# A nanobody against a hemerythrin-like protein, one mutant at a time

The target is a hemerythrin-like domain-containing protein from saccharomyceta: MSSANDPPLYTDTPLALLATPAFLTGKKDPFTIGASHMTLSHNSLIRGFNSIYQQAPRISASDYKDFTGYCLAWHRCIEQHHMHEEVNYFQEIERVTGQKGVMDGEVEQHAAFHAGLKTFKDYLSSLKTPTSDFKPKRLLEIMDLFSEPLYTHLAAEPQALLALSRFASPDREFDLVKIEHEQGKKAVTLDFALNTLPIFMNNMEMVEFEGGMWKRHPAIPSVVRWIMKVVIPLWNWRIWRFMSCDSDGRRKRMVA

Our starting binder is a 119-residue nanobody: EVQLVESGGGVVQPGGSLRLSCAASGFTISNYIMLWYRQAAGIERELIAYILRGDSTRYVDSVKGRFTISRDNSENTMYLQMNSLRAEDTGLYYCATLLVNPGNYEEVWGQGTLVTVSS

In silico complex, binder last:
């Protein structure tokens, strides 16, 4: 059934996935779990990067419009992730701990790849007629410029979140998972659900990752999960077909 | 209206000093990383120094030990103290930041202030 003409199965390259702190340590405290949830979100962004990187050299010109639309959606996803951190999540951490600037290392790392992501967006946005104007090699060159500072940040942030346990006190509630949940509500709009959420949900390989321990993450009713993974992506299906995973959360064959 | 305005540039001899100011309006500088760039003729802008939200500072090697970035949050103004100036420091100096707006990041740049170091 598999032939030499079949597009390849998605692989976790060129960027490796990150191991979660919960898997590595077996701990279940809120800092370990919160850092692990951040790791899972980062792995979704990594798989988005990888899916673009793997497909770009193989995409036919007839798919350039939809593919560049997917690339812009991935860019929106990564940008909104970091904006939410800076506006909501990090601000609340600093408020609860009283430690102004405790997340400055992460904000500094965000700045380190901003110019590359801006170049990525600007290039894709400049394409008047993607079927003739899009140059896959140019996209890869742009991605190569920011991949290292981006990956360095994605790998480092879970450790920074773990280190926040040093501010835990019996006299003060500091629950990183509670902060994550309460601040996360602020990010969920209709626009987010239709245009960003498909990237997060369908670039997560959850069924086999770390022995399947995350396959029910996030902890939501199964009907809601089905809506988020299956129904909502139909909204703009032409651009979502380039994602790394199928609706069951397994690696899929790439469009190219 | 969000705006950054640099001042304090001028002509100075090698070994001299200047203090640049970056006055901000429309946002609170203590909530953001604030940056200084410079641009020599025919060269791309280069980052030279920045100050983090918790007031830790960073410098590129070519200015480290000679330049000091600081800010006064009550005046909403950032400063660059430049000592031991060299001819190579000649250029247009910009302050900048990256604002987080609903739905996007916004780069904010000042217009620049000229520093000329000549004997």
């Amino acid at each position: 059934m598999s032939s030499a003409n079949d597009p390849p199965l998605y692989t976790d390259t060129p960027l490796a996935l990150l191991a979660t702190p919960a898997f590595l340590t077996g701990k279940k405290d809120p800092f370990t779990i919160g850092a692990s949830h951040m790791t899972l979100s980062h792995n979704s962004l990594i798989r988005g990067f990888n899916s673009i990187y793997q497909q770009a050299p193989r995409i036919s010109a007839s798919d350039y419009k939809d593919f560049t639309g997917y690339c812009l959606a991935w860019h929106r996803c990564i940008e909104q992730h970091h904006m939410h951190e800076e506006v909501n999540y990090f601000q609340e951490i600093e408020r609860v701990t009283g430690q102004k600037g405790v997340m400055d290392g992460e904000v500094e790392q965000h700045a380190a790849f901003h110019a590359g992501l801006k170049t990525f967006k600007d290039y894709l946005s400049s394409l008047k007629t993607p079927t003739s104007d899009f140059k896959p090699k140019r996209l890869l060159e742009i991605m190569d410029l920011f991949s290292e500072p981006l990956y360095t940040h994605l790998a480092a942030e879970p450790q920074a979140l773990l280190a926040l346990s040093r501010f835990a006190s019996p006299d003060r509630e500091f629950d990183l998972v509670k902060i994550e949940h309460e601040q996360g509500k602020k990010a969920v709009t209709l626009d987010f659900a239709l245009n960003t959420l498909p990237i997060f949900m369908n670039n997560m390989e959850m069924v086999e990752f770390e022995g399947g321990m995350w396959k029910r993450h996030p902890a939501i009713p199964s009907v809601v999960r089905w809506i988020m993974k299956v129904v909502i992506p139909l909204w703009n299906w032409r651009i979502w077909r380039f994602m790394s995973c199928d609706s069951d959360g397994r690696r899929k064959r790439m469009v190219a | 209206e969000v705006q950054l305005v640099e001042s304090g540039g001028g002509v100075v001899q090698p070994g001299g000093s200047l203090r640049l100011s970056c006055a901000a309006s429309g946002f609170t500088i203590s909530n953001y990383i604030m940056l200084w760039y410079r641009q020599a003729a025919g060269i791309e802008r280069e980052l030279i120094a920045y100050i983090l939200r918790g007031d830790s500072t960073r410098y590129v090697d070519s200015v480290k030990g000679r330049f000091t970035i600081s800010r006064d949050n009550s005046e909403n103004t950032m400063y660059l103290q430049m000592n031991s100036l060299r001819a190579e420091d000649t250029g247009l100096y910009y302050c900048a930041t990256l604002l987080v707006n609903p739905g996007n990041y916004e780069e904010v740049w000042g217009q620049g202030t000229l520093v000329t170091v000549s004997s």

The site is largely helical. The binder's CDR2 loop faces the target's acidic Glu94, Asp104 and Glu108, CDR1 meets Val107, and CDR3 lies around Met83 and His114. Numbering runs sequentially along each chain, without an antibody scheme.

All structures and binding outcomes here are computed predictions, not measurements. We compare each mutant with the baseline, the best design so far, and carry its replacements forward only if it ranks higher.

## The CDR2 and CDR3 contact patches

Q: What is the expected effect of Arg53Met with Leu98Thr on binding?

A: They are expected to diminish it greatly. Binder Arg53 forms salt bridges with target Glu94 and Asp104, while binder Leu98 rests against target His114. Methionine has no charge and threonine offers less hydrophobic surface. Either loss could matter, but the mutant cannot be placed reliably on the target.

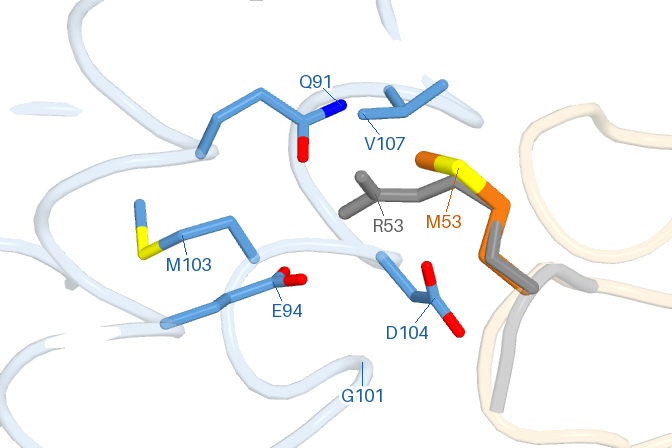
Arg53Met laid onto the baseline pose, with the old side chain gray, the new one orange, and target residues including Glu94 and Asp104 blue. In every panel, a dashed line is a polar contact in that particular model; the description keeps to bonds found in a majority of the models.

Q: Does Leu99Tyr raise, lower or preserve binding?

A: It raises predicted binding sharply and enters the baseline. Binder Leu99 has no consistent partner, whereas tyrosine lies against target Glu79, His82, Met83 and Glu86 and hydrogen-bonds to Glu79. A ring with a polar tip plausibly suits this mixed surface. The pose also shifts: binder Val100 loses its contacts, while binder Ser30, Leu98 and Tyr105 reach target Lys100, Ala111 and Gln80, respectively.

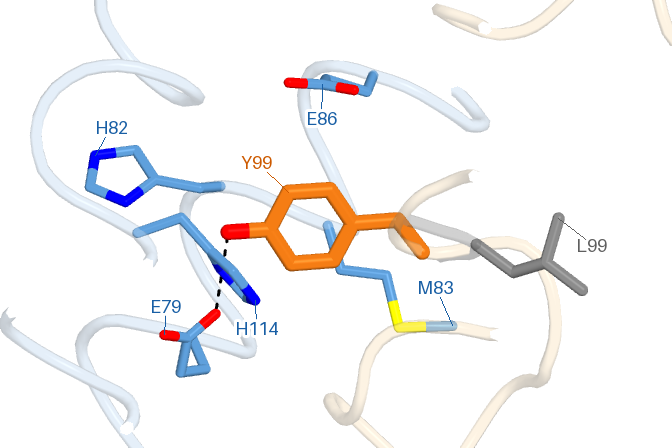
Leu99Tyr beside target Glu79, His82, Met83 and Glu86, with the old binder laid onto the new pose.

Q: In what direction, if any, would Arg58Asp with Tyr99His move binding?

A: Far downward, in the prediction, with no dependable pose. Aspartate puts a negative charge where binder Arg58 pairs with target Glu108, suggesting repulsion. Histidine may also be too short to reproduce the tyrosine's bond to target Glu79.

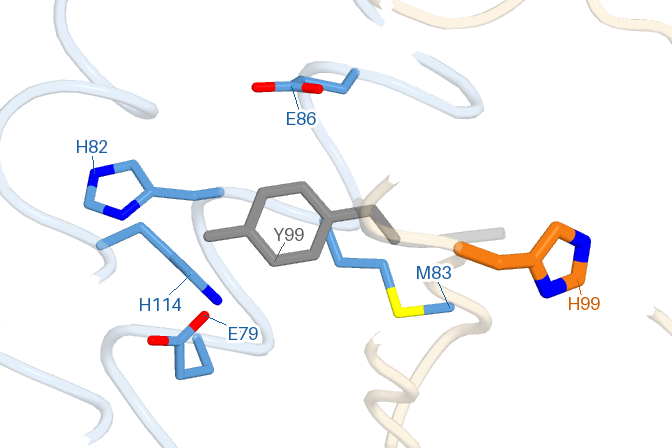
Tyr99His laid onto the baseline pose, near target Glu79, His82 and Met83.

Q: What should we expect from Arg53Pro with Arg58Trp?

A: Much weaker predicted binding. Together, these binder arginines form salt bridges to target Glu94, Asp104 and Glu108, and neither replacement is charged. Proline might also strain the loop, although the mutant's placement is too uncertain to tell.

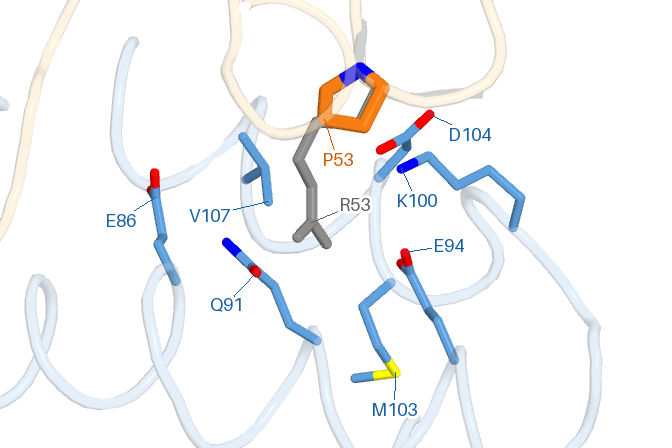
Arg53Pro laid onto the baseline pose, near target Glu94 and Asp104.

Q: Do Leu52Phe and Gly54Glu raise, lower or preserve binding?

A: They lower modelled binding severely, and no trustworthy pose emerges. Binder Leu52 sits against target Asp104 and Glu108, and binder Gly54 makes a backbone hydrogen bond to Asp104. Phenylalanine may fit poorly, while glutamate adds bulk and negative charge beside an acid.

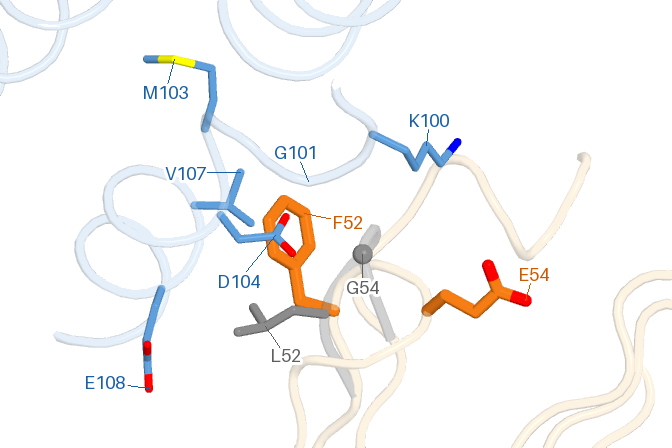
Leu52Phe and Gly54Glu laid onto the baseline pose, near target Asp104 and Glu108.

Q: Which way, if any, would Leu52Val alone move binding?

A: Steeply downward, the prediction says, again without a reliable pose. Valine is hydrophobic too, but it is shorter and branches closer to the backbone. We can infer that leucine's reach and shape matter against target Asp104 and Glu108.

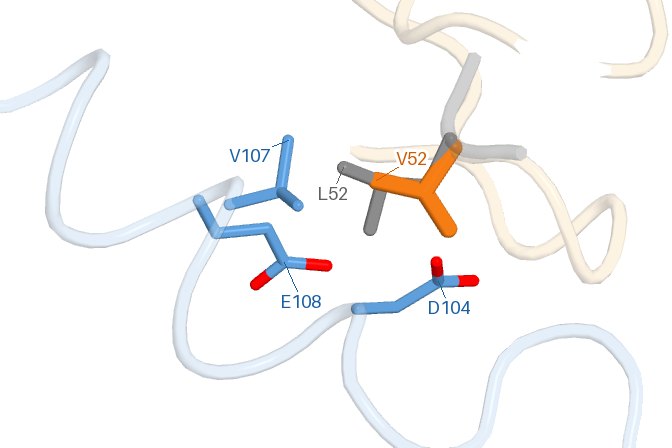
Leu52Val beside target Asp104, Val107 and Glu108.

## Around target Met83, Asp104 and His114

Q: What is the expected effect of Asp55Gly with Asn101Trp?

A: They are expected to enhance binding, and both join the baseline. Binder Asn101 only grazes target Met83, whereas tryptophan covers Met83 and Val87, both hydrophobic. Binder Asp55 has no stable contact, and glycine merely brushes target Asp104, but removing a charge near that acid could help. Binder Tyr105 loses its hydrogen bond to target Gln80. We cannot divide the credit between the replacements.

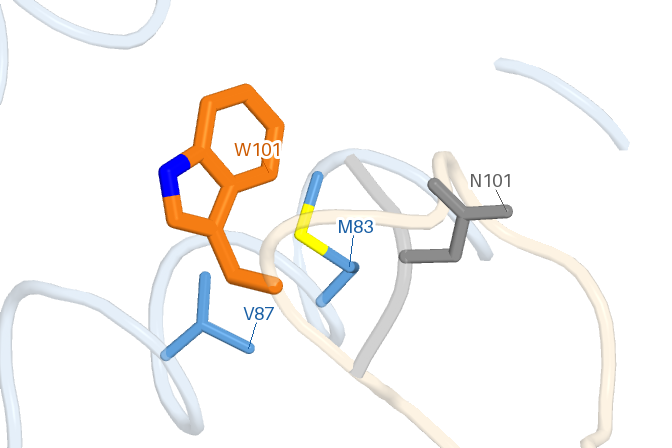
Asn101Trp beside target Met83 and Val87, with the old binder laid onto the new pose.

Q: Does Glu107Tyr raise, lower or preserve binding?

A: It lowers predicted binding greatly. Binder Glu107 hydrogen-bonds to target His114 and lies against both His114 and Lys118. Tyrosine keeps only the packing against His114, suggesting that a carboxylate suits this histidine and lysine pair better than a ring does.

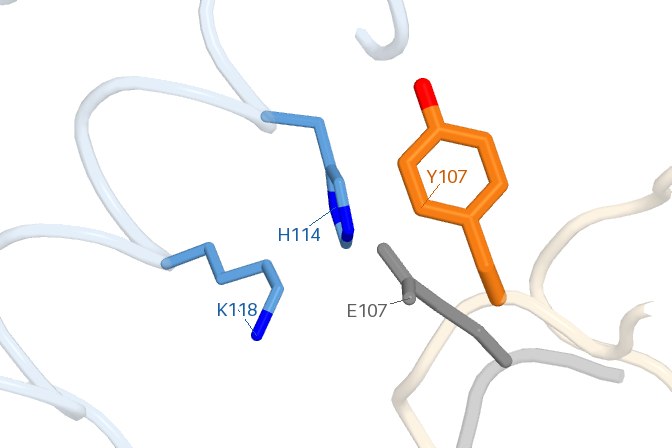
Glu107Tyr beside target His114 and Lys118.

Q: In what direction would Arg53Pro with Trp101Asn move binding?

A: Far downward, as modelled. Proline still touches target Val107 but loses arginine's bonds to Glu94 and Asp104. Asparagine gives up target Met83 and Val87, and binder Tyr99 stops packing against target Glu79. Both loops lose contacts, so neither replacement takes sole blame.

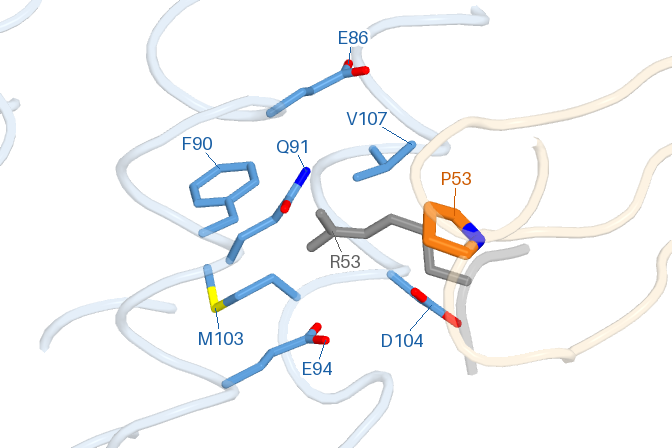
Arg53Pro beside target Glu94, Asp104 and Val107.

Q: What effect should Gly54Gln with Tyr105Ser have?

A: A large expected loss of binding. Glutamine lacks glycine's backbone bond to target Asp104, perhaps because a side chain crowds the loop. Binder Tyr105 leans on target Gln80 and Met83, whereas the small serine scarcely reaches Glu79 and Met83. The binder shifts, losing CDR1 contacts and picking up others through its framework.

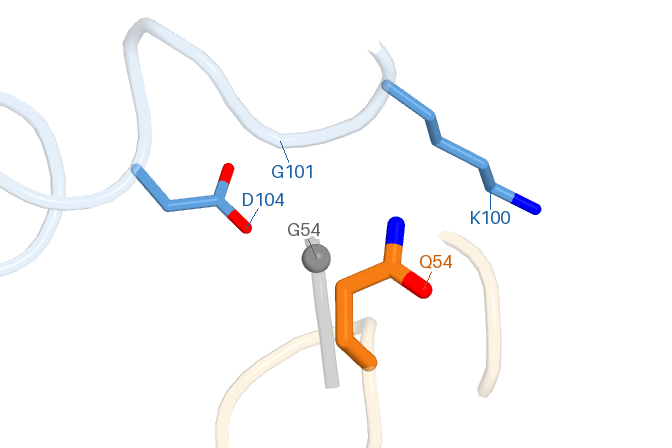
Gly54Gln beside target Lys100, Gly101 and Asp104.

## CDR1 and its neighbouring loops

Q: Do Asn31Leu and Tyr99Asn raise, lower or preserve binding?

A: They lower computed binding sharply. Binder Asn31 hydrogen-bonds to target Gln91 and Lys100, while nonpolar leucine only skims Gln91. The short asparagine at 99 keeps none of tyrosine's contacts. Binder Ser30 also loses its bond to target Lys100, which now has the like-charged binder Arg71 nearby.

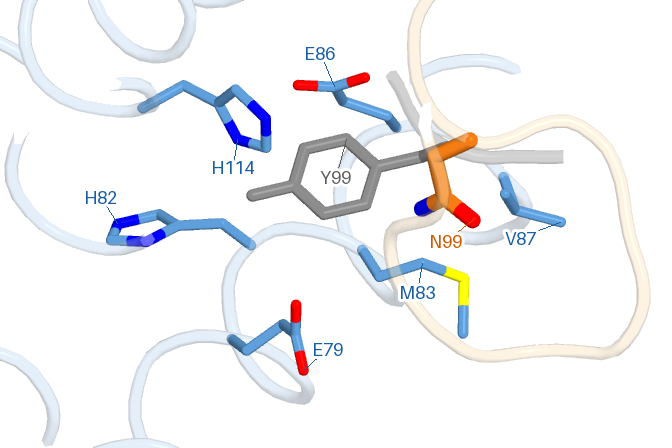
Tyr99Asn with target Glu79, His82, Met83 and Glu86.

Q: Which way would Arg53Ser with Glu107Asp move binding?

A: Strongly downward, by prediction. Serine loses arginine's salt bridge to target Glu94 and hardly reaches Asp104. Aspartate keeps glutamate's charge but is a carbon shorter; it loses the hydrogen bond to target His114 and sits near Glu79, which may repel it. CDR1 contacts again give way to framework contacts.

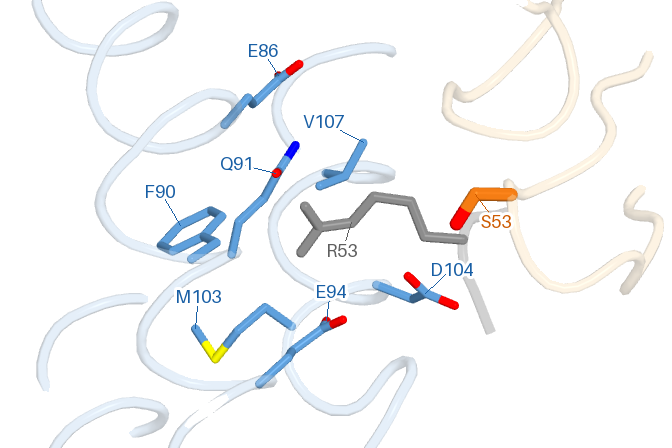
Arg53Ser with target Glu94, Asp104 and Val107.

Q: What is the expected effect of Ile33Val with Tyr105Ile?

A: They are expected to diminish binding greatly. Valine preserves binder Ile33's contact with target Val107. Isoleucine at 105, however, loses target Gln80 and only brushes Met83, perhaps because it branches so close to the backbone. Binder Ser30 also releases target Lys100. The contacts point toward position 105 without clearing position 33.

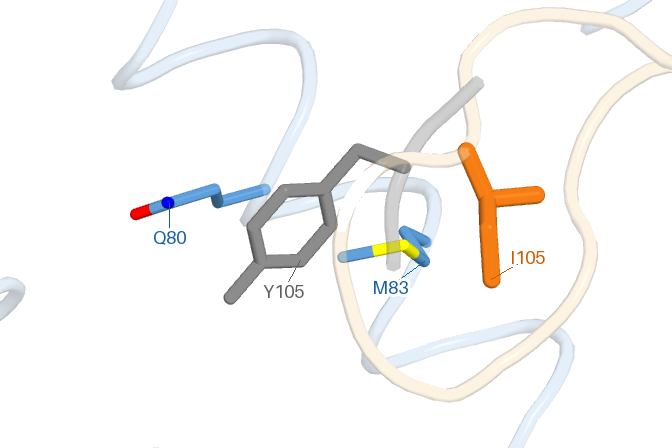
Tyr105Ile beside target Gln80 and Met83.

## The helix at target Gln80 and the acidic patch

Q: Do Trp101Asn and Tyr105Leu raise, lower or preserve binding?

A: They raise predicted binding, giving a new baseline. The restored binder Asn101 surrenders tryptophan's packing and just grazes target Met83. Leucine keeps tyrosine's contacts with target Gln80 and Met83 and adds Arg76 and Glu79. Its shape may fit along the carbon portions of those side chains, although this pair does not isolate its contribution.

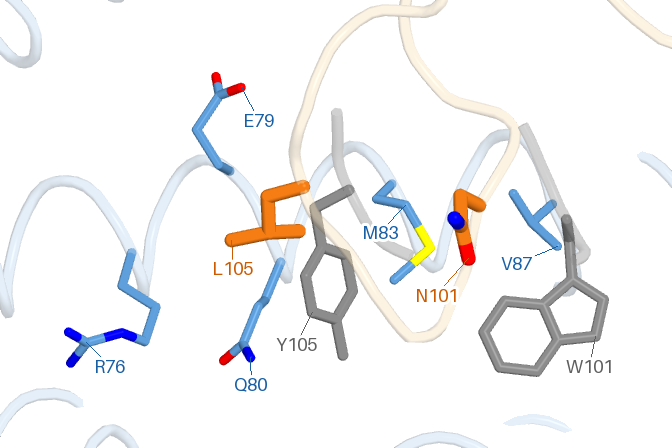
Tyr105Leu and Trp101Asn with target Arg76, Glu79, Gln80, Met83 and Val87.

Q: In what direction would Tyr50Ala with Tyr99Arg move binding?

A: Far downward, in the model. Binder Tyr50 rests on target Glu108 and hydrogen-bonds to it, whereas alanine scarcely reaches it. Arginine might seem a natural partner for target Glu79 and Glu86, yet it finds no lasting contact in place of tyrosine's, and the binder adopts a different pose.

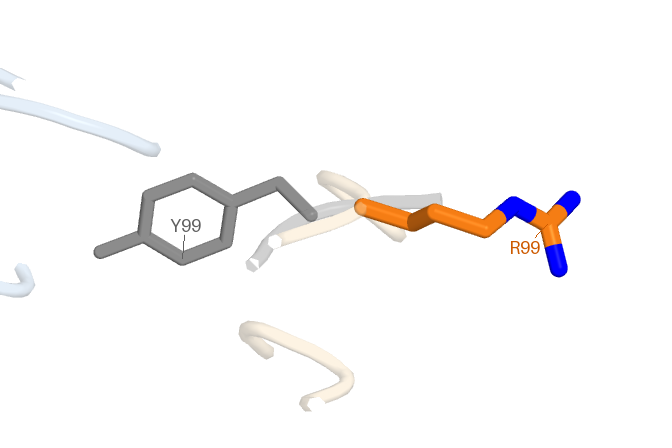
Tyr99Arg, with the old binder laid onto the new pose and no target residue close enough to draw.

Q: What should we expect from Ser30Asp with Arg53Asn?

A: Much weaker predicted binding. Both positions keep their backbone hydrogen bonds, to target Lys100 and Asp104 respectively. But asparagine loses target Glu94 and Val107, and binder Asn31 loses its backbone bond to target Gln91. Arginine's charge and length probably matter, though Ser30Asp may contribute.

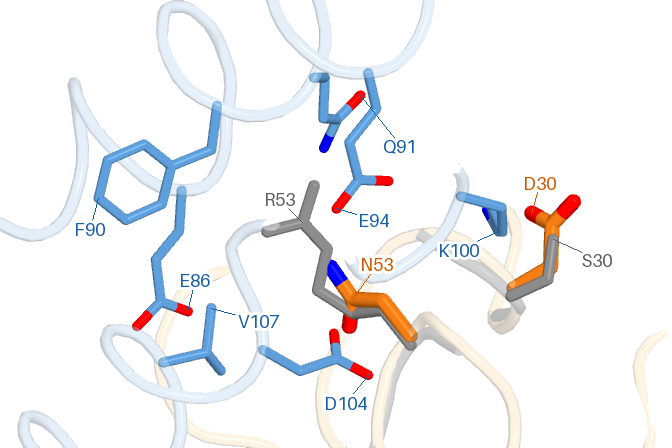
Arg53Asn and Ser30Asp with target Gln91, Glu94, Lys100 and Asp104.

Q: Does Leu105Asn raise, lower or preserve binding?

A: It lowers predicted binding. Asparagine is about leucine's size but polar, and it maintains none of the contacts with target Arg76, Glu79, Gln80 and Met83. This suggests that nonpolar surface matters here as well as shape.

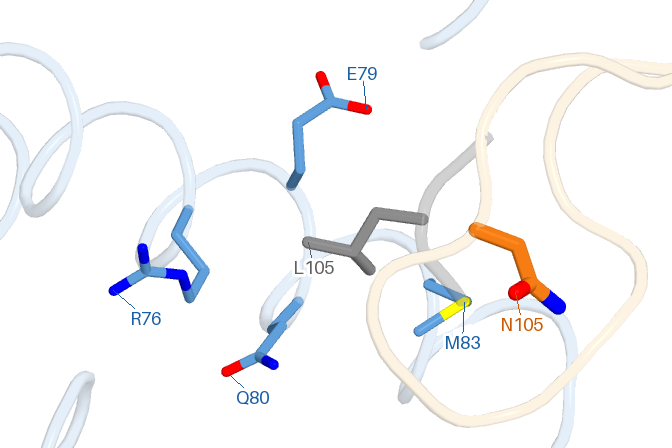
Leu105Asn with target Arg76, Glu79, Gln80 and Met83.

## The whole interface

The best design carries Asp55Gly, Leu99Tyr and Tyr105Leu, and its predicted binding ranks far above that of the start: EVQLVESGGGVVQPGGSLRLSCAASGFTISNYIMLWYRQAAGIERELIAYILRGGSTRYVDSVKGRFTISRDNSENTMYLQMNSLRAEDTGLYYCATLYVNPGNLEEVWGQGTLVTVSS

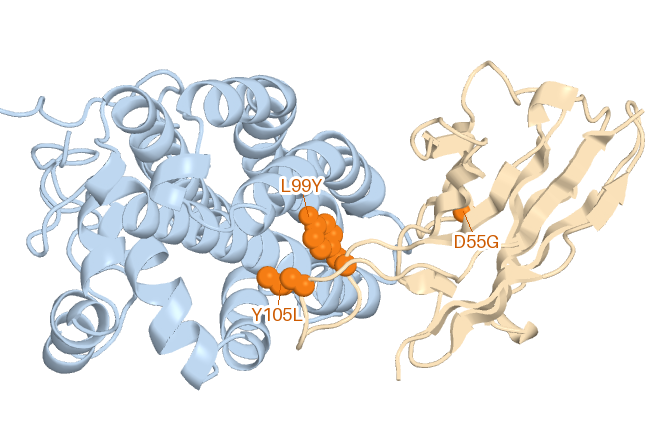
The final complex, with the target pale blue, the binder pale orange, and side chains that differ from the start as orange spheres.

What does this target want from a binder? Against its acidic Glu94, Asp104 and Glu108, the predictions favor a CDR2 with long, positive arginines at 53 and 58, a hydrogen-bonding tyrosine at 50, leucine at 52 and glycine at 54. Of these, only position 52 is tested alone. In CDR1, Ser30 and Asn31 supply hydrogen bonds, and Ile33 adds hydrophobic contact.

In CDR3, the predictions favor tyrosine at 99 for packing and a bond to target Glu79, leucine at 105 along the same helix, and glutamate at 107 beside target His114 and Lys118. Binder Leu98 adds packing, while tryptophan at 101 appears dispensable when 105 is leucine.

The predictions disfavor mutants that strip CDR2 of its arginines, add acids there, or replace Tyr99. They also counsel care with conservative replacements: Leu52Val fares badly alone, as do the pairs containing Glu107Asp or Ile33Val.